Reshaping a minibinder for a YmaF family protein

A methionine sits on a strand of the target, a YmaF family protein from Aneurinibacillus, offering a flexible, oily side chain to an 82-residue minibinder. The structures here are computed, so read every effect on binding as a prediction rather than a measurement.

The target sequence is: MKKNKYHGHDIEFVNSWSRQGPPHRHPYSTETSFDDGHTHLMSGVTSIASGGLDNHVHYYEGTTSFRDGHVHYYRGMTGPAIPLPEGGHIHEFEGQTTFNDGHIHYYRGRTGKGY

The starting binder is: LKRIEIEVEGRKFYIDVPPKEEEEARRILKSVAEIAREKGLRLVFAQKFRGYYNLMLVDDKGRRWLGSVDIKKKRLQFELEQ

Modelled complex:
């Protein structure tokens, strides 16, 4: 079995052990890009994370609002935590929806604060 | 973005990357999947986010692990979701 990072891997594994901070999640709400003559709204709450690693991330998935006779689906992961001056943190996110009704939408946004 | 297919242990998932980054993404994610396998984890989802590939992995108890690889620093880390 390979035991080290020299077998064509130039990626260094840093840590896999979790150190629990308070479990938390983030709300989000944003509007997709204008494509095919419309936009969709996307909103939800991210997955839980404990914040044990610096620059931790969250997973998110959902279904857009119904517009123009259809919906899109999306999933992704946020960027790393961004500390707020007043305390707490948020995350940025961006991506694209599934291809539905002949098109996709792009999206980007920032989460609310964790809770 | 270009949607590319990644296969890990007979399971497929897709990732969207700029077309010029396809070879890099395949190389990095293959390496990540191999490292993860040695630790009892299976890579099941990835997403390019600026200078990172964000990762979701699953252990043999079905628990999700979230993390990233920093592309420039070439450093991989992940933690149990909860």
């Amino acid at each position: 079995m390979k035991k080290n990072k020299y077998h064509g891997h130039d990626i260094e594994f840093v840590n896999s052990w979790s150190r629990q901070g308070p479990p938390h999640r983030h709300p989000y709400s944003t509007e997709t890009s204008f494509d095919d003559g419309h936009t969709h709204l996307m909103s939800g709450v991210t997955s839980i994370a404990s914040g044990g690693l610096d620059n931790h991330v969250h997973y998110y998935e959902g279904t857009t609002s119904f517009r123009d006779g259809h919906v899109h689906y999306y999933r992704g992961m946020t960027g790393p935590a961004i500390p707020l001056p007043e305390g707490g943190h948020i995350h940025e996110f961006e991506g694209q929806t599934t291809f539905n009704d002949g098109h996709i939408h792009y999206y980007r946004g920032r989460t609310g604060k964790g809770y | 973005l270009k949607r590319i297919e990644i296969e890990v242990e007979g399971r497929k998932f897709y990732i969207d990357v700029p077309p010029k980054e396809e070879e890099e993404a395949r190389r990095i994610l293959k390496s990540v999947a191999e490292i993860a396998r040695e630790k009892g984890l299976r890579l099941v989802f990835a997403q390019k986010f600026r200078g990172y590939y964000n990762l979701m992995l699953v252990d043999d108890k079905g628990r999700r692990w979230l993390g990233s690889v920093d592309i420039k620093k070439k450093r991989l880390q992940f933690e149990l979701e909860q």

That methionine is target M77, and binder F45, N54 and L66 gather around it. Nearby, binder F49 lies against target G79, P80, E92, F93 and E94, while the binder's sixth strand pairs, backbone to backbone, with target E12, V14 and N15. Each step makes changes to the current lead, the best binder so far.

What does R50E+L66M+E79S do to the starting design? It gives a poorer predicted binder and is dropped. Binder R50, in a loop, forms a salt bridge with target E92, and glutamate puts like charges together instead. On the binder's strands, M66 adds target Y59 to its M77 contact, and S79 trades a hydrogen bond to the backbone of target G52 for contact with W17 and a hydrogen bond to R19. The charge reversal may outweigh these additions.

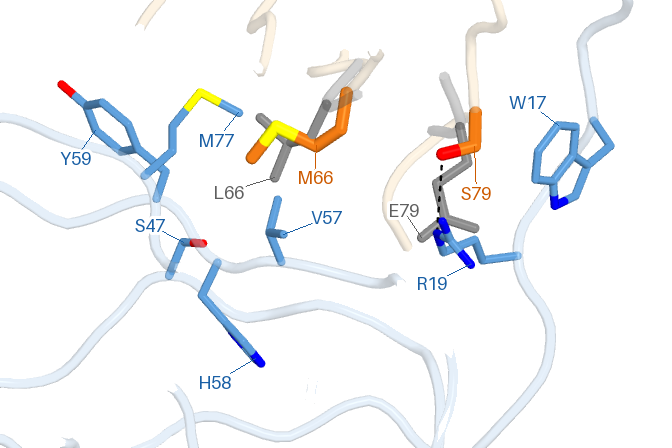
Binder changes L66M+E79S are shown near target W17, R19, Y59 and M77, with old side chains gray, new ones orange and target residues blue. In every panel, a dashed line is a polar contact in that particular model; the text counts only contacts that most of the models share.

How do tyrosines on the fourth and fifth strands, N54Y+G67Y, fare? The result is a far poorer predicted binder, so the start stays. Binder N54 had touched target M77 and hydrogen-bonded to the T78 backbone, while binder G67 only grazed target V57 and M77. The variant cannot be placed reliably, so crowding by the large rings is only an inference.

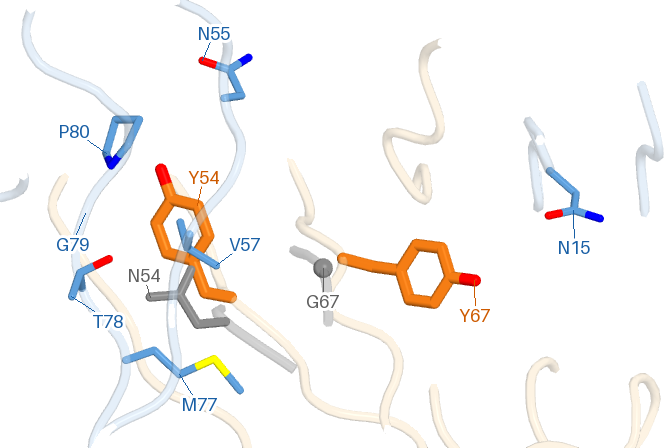
Binder changes N54Y+G67Y appear beside target V57, M77 and T78.

What about R3Y+K39N+E81K? This too is a far poorer predicted binder, and it is discarded. In the current lead, first-strand R3 skims target Q96 and T97, helical K39 rests on target F13, and loop residue E81 hydrogen-bonds to target S47. With no trustworthy model of the new complex, the cause stays open.

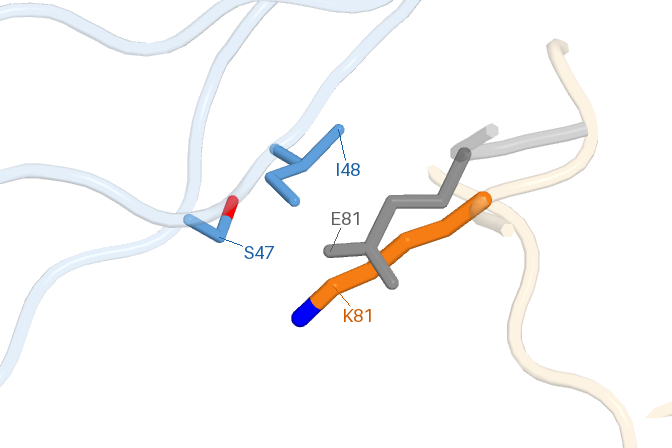
Binder change E81K is drawn with target S47 and I48.

Where does R27D+N54I leave the design? It is about as good a predicted binder, and the current lead stands. Aspartate on the binder's helix gives up the salt bridge to target D10, and binder K74 loses its bridge there too. Binder I54 exchanges the hydrogen bond to target T78 for nonpolar contact spanning V57 and M77, which may offset those losses.

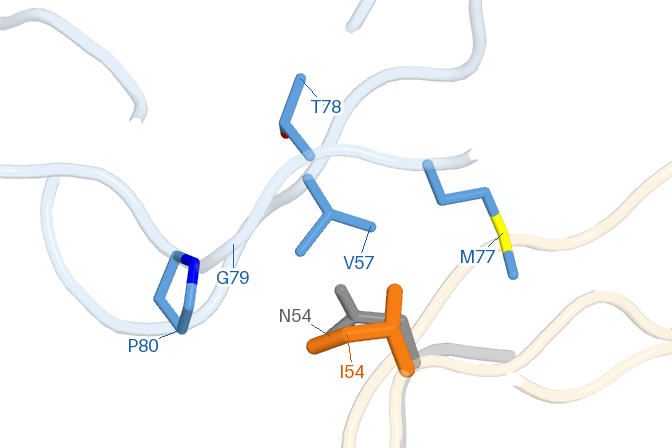
Binder change N54I sits near target V57, M77 and T78.

What follows from R64Y+Q77M+E81L? A poorer predicted binder results and is set aside. On the sixth strand, the new methionine meets target V14, W17 and N55, where glutamine made only faint contacts. However, binder Y64 has no lasting partner, and binder L81 cannot keep the side-chain hydrogen bond to target S47. Binder F45 also slips off target Y59 and G76, so a local gain comes with losses elsewhere.

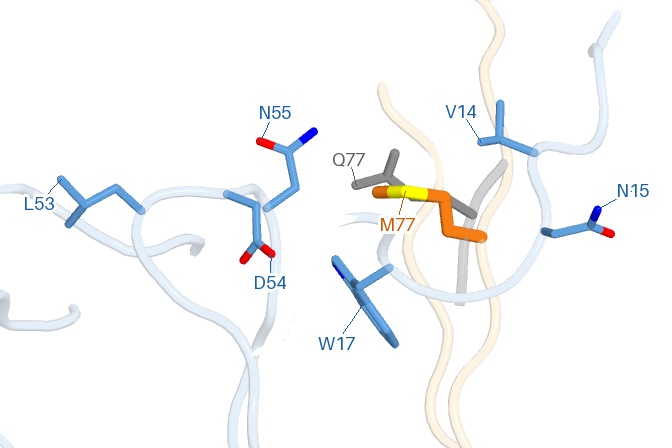
Binder change Q77M is shown with target V14, W17 and N55.

How does the design respond to F49M+R50K? It becomes a poorer predicted binder, and neither change is kept. Methionine loses the ring's broad contact around target P80 and F93, and lysine loses the salt bridge to target E92. Staying oily at one position and positive at the other seems insufficient, suggesting that shape matters too.

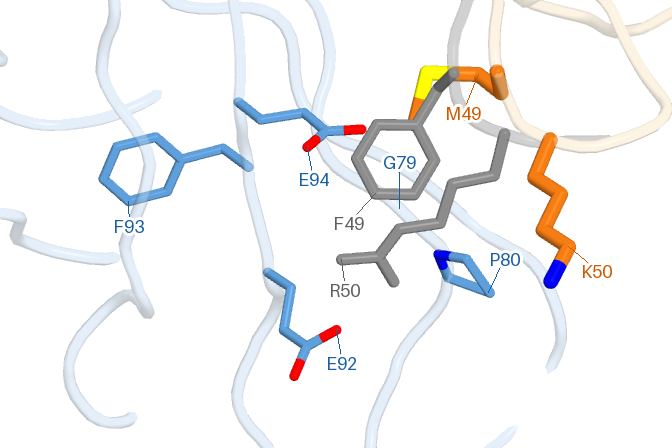
Binder changes F49M+R50K appear with target P80, E92, F93 and E94.

And K39I+R75H? The variant is a comparable predicted binder, leaving the current lead in place. Binder I39 still leans on target F13, and binder H75 on target V14. These partners are nonpolar, so the original side chains probably contribute through their carbon atoms more than their charges.

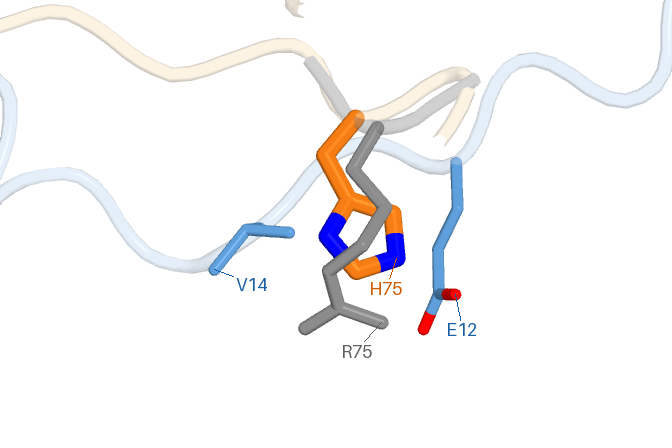
Binder change R75H is drawn beside target E12 and V14.

What happens with W65Y+E79D? This is a better predicted binder and becomes the current lead. Binder E79 had hydrogen-bonded to the backbone of target G52, whereas the shorter aspartate sits against target S16 and forms a salt bridge with R19. Binder position 65, on the fifth strand, goes from brushing target S16 to having no regular contact. The new charge pair is a plausible cause, though neither change is tested alone.

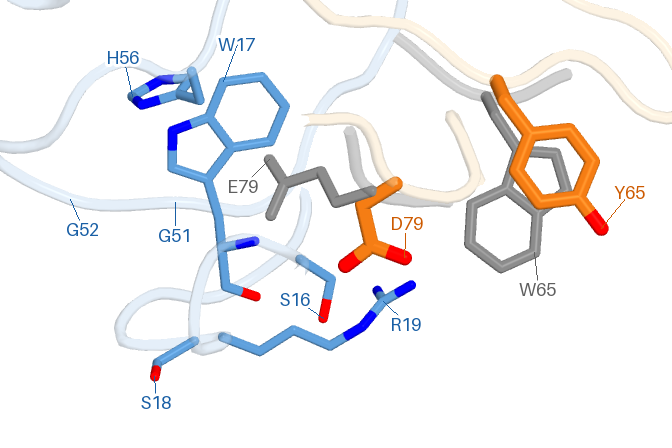
Binder changes W65Y+E79D are shown near target S16, W17, R19 and G52.

Where does I35F+L76M take the current lead? It yields a similar predicted binder and is not adopted. Position 35 on the binder's helix shifts from target N4 and I11 to F13 and W17, while binder K39 leaves target F13. Binder M76 adds target I11 and retains F13 and the backbone bonds to E12 and V14. Such bonds use main-chain atoms, so they can survive a side-chain swap.

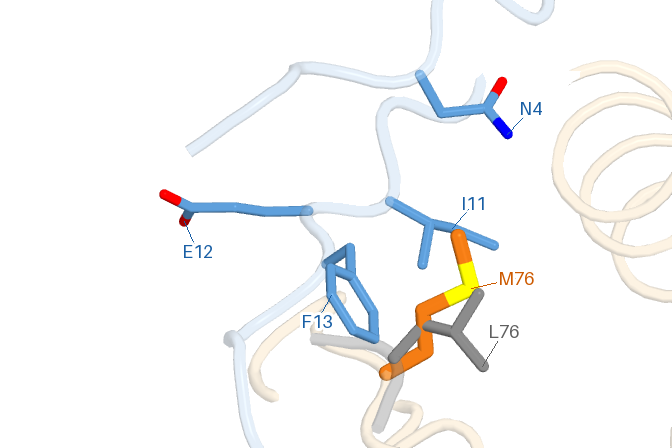
Binder change L76M lies beside target I11, E12 and F13.

What is the effect of N54P+F78M? The pair makes a better predicted binder, and both changes carry forward. Proline gives up asparagine's hydrogen bonds to the backbone of target M77 and T78 and nestles against V57 and M77. Binder M78 touches target F13, as phenylalanine did. A modest nonpolar residue may suit binder position 54, which fits the earlier isoleucine and tyrosine results, although each came with another change.

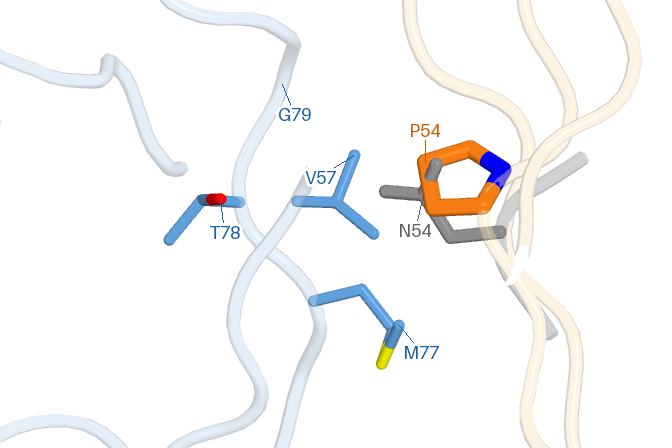
Binder change N54P appears with target V57, M77 and T78.

How does Y52V+Q77L turn out? It is a poorer predicted binder, so the current lead holds. Binder V52, on the fourth strand, still reaches target P80. Binder L77 keeps target V14 but exchanges W17 for S16, D54 and N55. Leaving the tryptophan may matter, but the contacts do not clearly explain the decline.

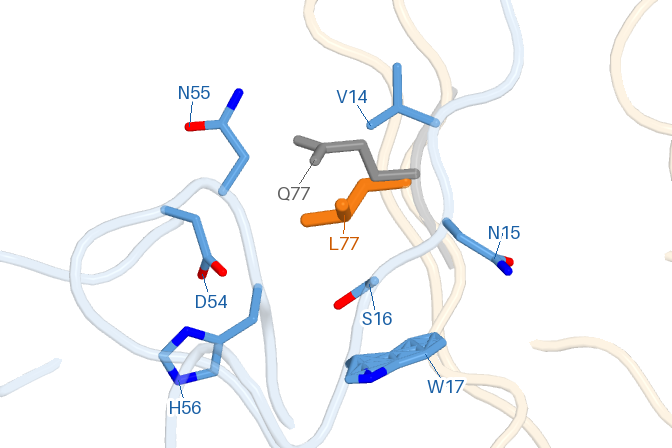
Binder change Q77L is drawn among target V14, S16, W17, D54 and N55.

What comes of E7V+V17L+S68N? A better predicted binder emerges and takes over as the current lead. On the fifth strand, binder S68 had scarcely reached target W17, N55 and V57. The longer asparagine settles against target W17 and V57 and hydrogen-bonds to the N55 backbone, while binder Q77 and D79 gain hydrogen bonds to target W17 and S18, respectively. Binder positions 7 and 17 have no consistent target contact before or after, so N68 is the likeliest contributor, though effects on the fold remain possible.

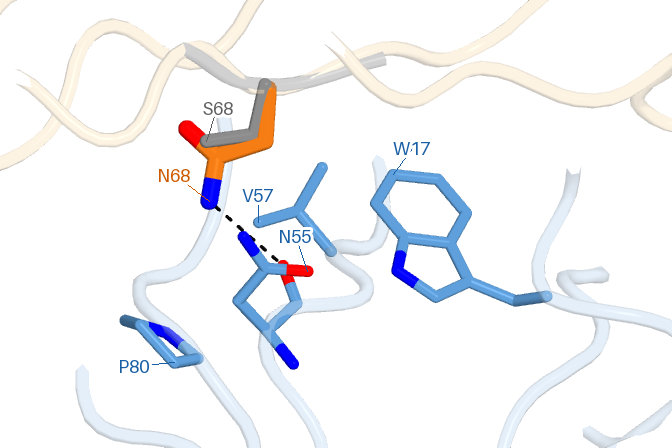
Binder change S68N is shown with target W17, N55 and V57.

What does R3Y+K74V bring? The design is a poorer predicted binder and is left behind. Binder Y3 makes fuller contact with target Q96 than arginine did. On the sixth strand, binder V74 preserves the backbone bond to target E12 and touches I11, but has no charge to pair with D10. Binder N68 and Q77 also lose hold of target W17, so the cost may be spread out.

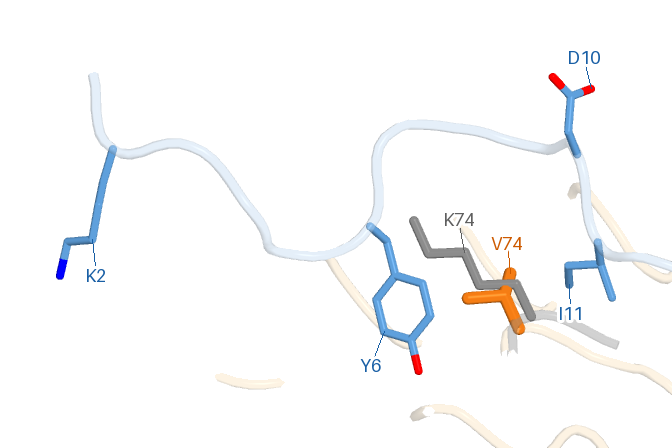
Binder change K74V appears near target D10 and I11.

And if the changes are N68L+K74P? Again the outcome is a poorer predicted binder, and the current lead remains. Binder L68 stays against target V57 and N55 but loses W17 and the hydrogen bond that asparagine supplied. Binder P74, like valine, keeps the bond to target E12 and forfeits the D10 salt bridge, and binder Q77 again leaves target V14 and W17. That bridge vanished without net cost in the R27D+N54I step, so it may be only part of the explanation.

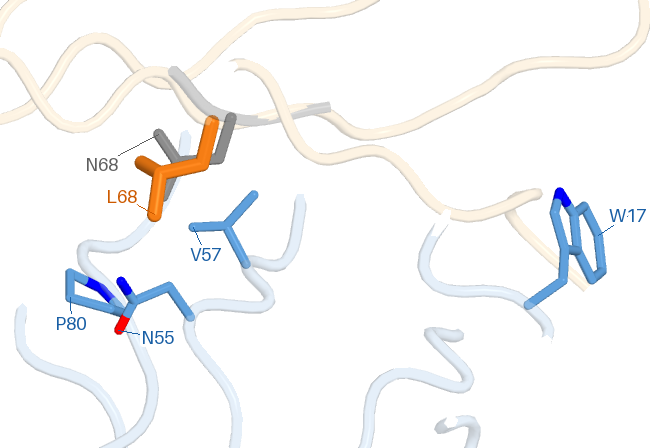
Binder change N68L sits beside target W17, N55 and V57.

How does F49H+R50W compare? It makes a poorer predicted binder and is not retained. The smaller, more polar histidine hydrogen-bonds to the backbone of target M77 and touches T78 and G79, but abandons P80, E92, F93 and E94. Tryptophan finds no stable partner to replace arginine's salt bridge with target E92. The new hydrogen bond apparently cannot repay these losses.

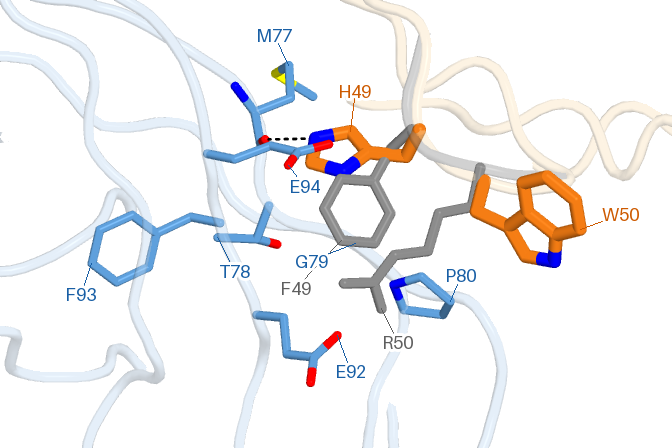
Binder changes F49H+R50W are drawn with target M77, T78, G79, P80 and E92.

What results from I35V+F49S? This is a far poorer predicted binder, and the current lead is unchanged. Binder V35 moves from target H9 and I11 to F13. Serine leaves only a glancing touch on target G79 where phenylalanine covered a whole patch, and binder Q47 and R50 lose their bonds to target E94 and E92, respectively. The ring may therefore also help position its neighbors.

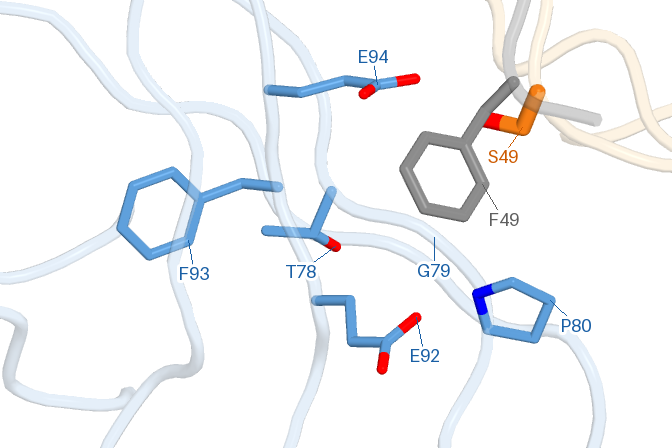
Binder change F49S is shown near target G79, P80, E92, F93 and E94.

The best design overall carries E7V+V17L+N54P+W65Y+S68N+F78M+E79D. It is a far better predicted binder than the start, and its interface is modeled with confidence.

Its sequence is: LKRIEIVVEGRKFYIDLPPKEEEEARRILKSVAEIAREKGLRLVFAQKFRGYYPLMLVDDKGRRYLGNVDIKKKRLQMDLEQ

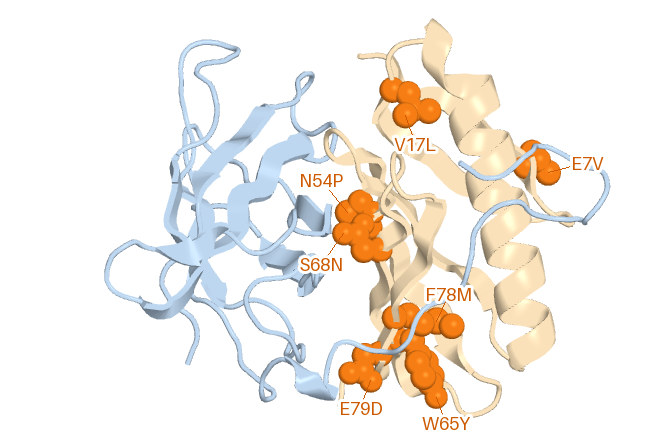
The whole final complex shows the target in pale blue and the binder in pale orange, with side chains that differ from the start as orange spheres.

What, then, does this target want? Changes always came in groups, so lessons about single positions are inferences. The predictions favor phenylalanine at binder position 49, spread over the patch around target P80 and F93, with arginine at binder 50 facing target E92. They favor a compact nonpolar residue such as proline at binder 54, against target V57 and M77. Around target W17 and N55, they prefer amides that can both pack and hydrogen-bond, as binder N68 and Q77 do.

Along the binder's sixth strand, the favored pattern keeps backbone pairing with target E12 and V14, lysine at binder 74 near target D10, oily residues at binder 76 and 78 against target F13, and aspartate at binder 79 beside target S16 and S18. The predictions argue against a small or polar residue at binder 49, a negative charge beside target E92, bulky rings at binder 54 and 67 together, and trading the amides at binder 68 and 77 for purely nonpolar side chains.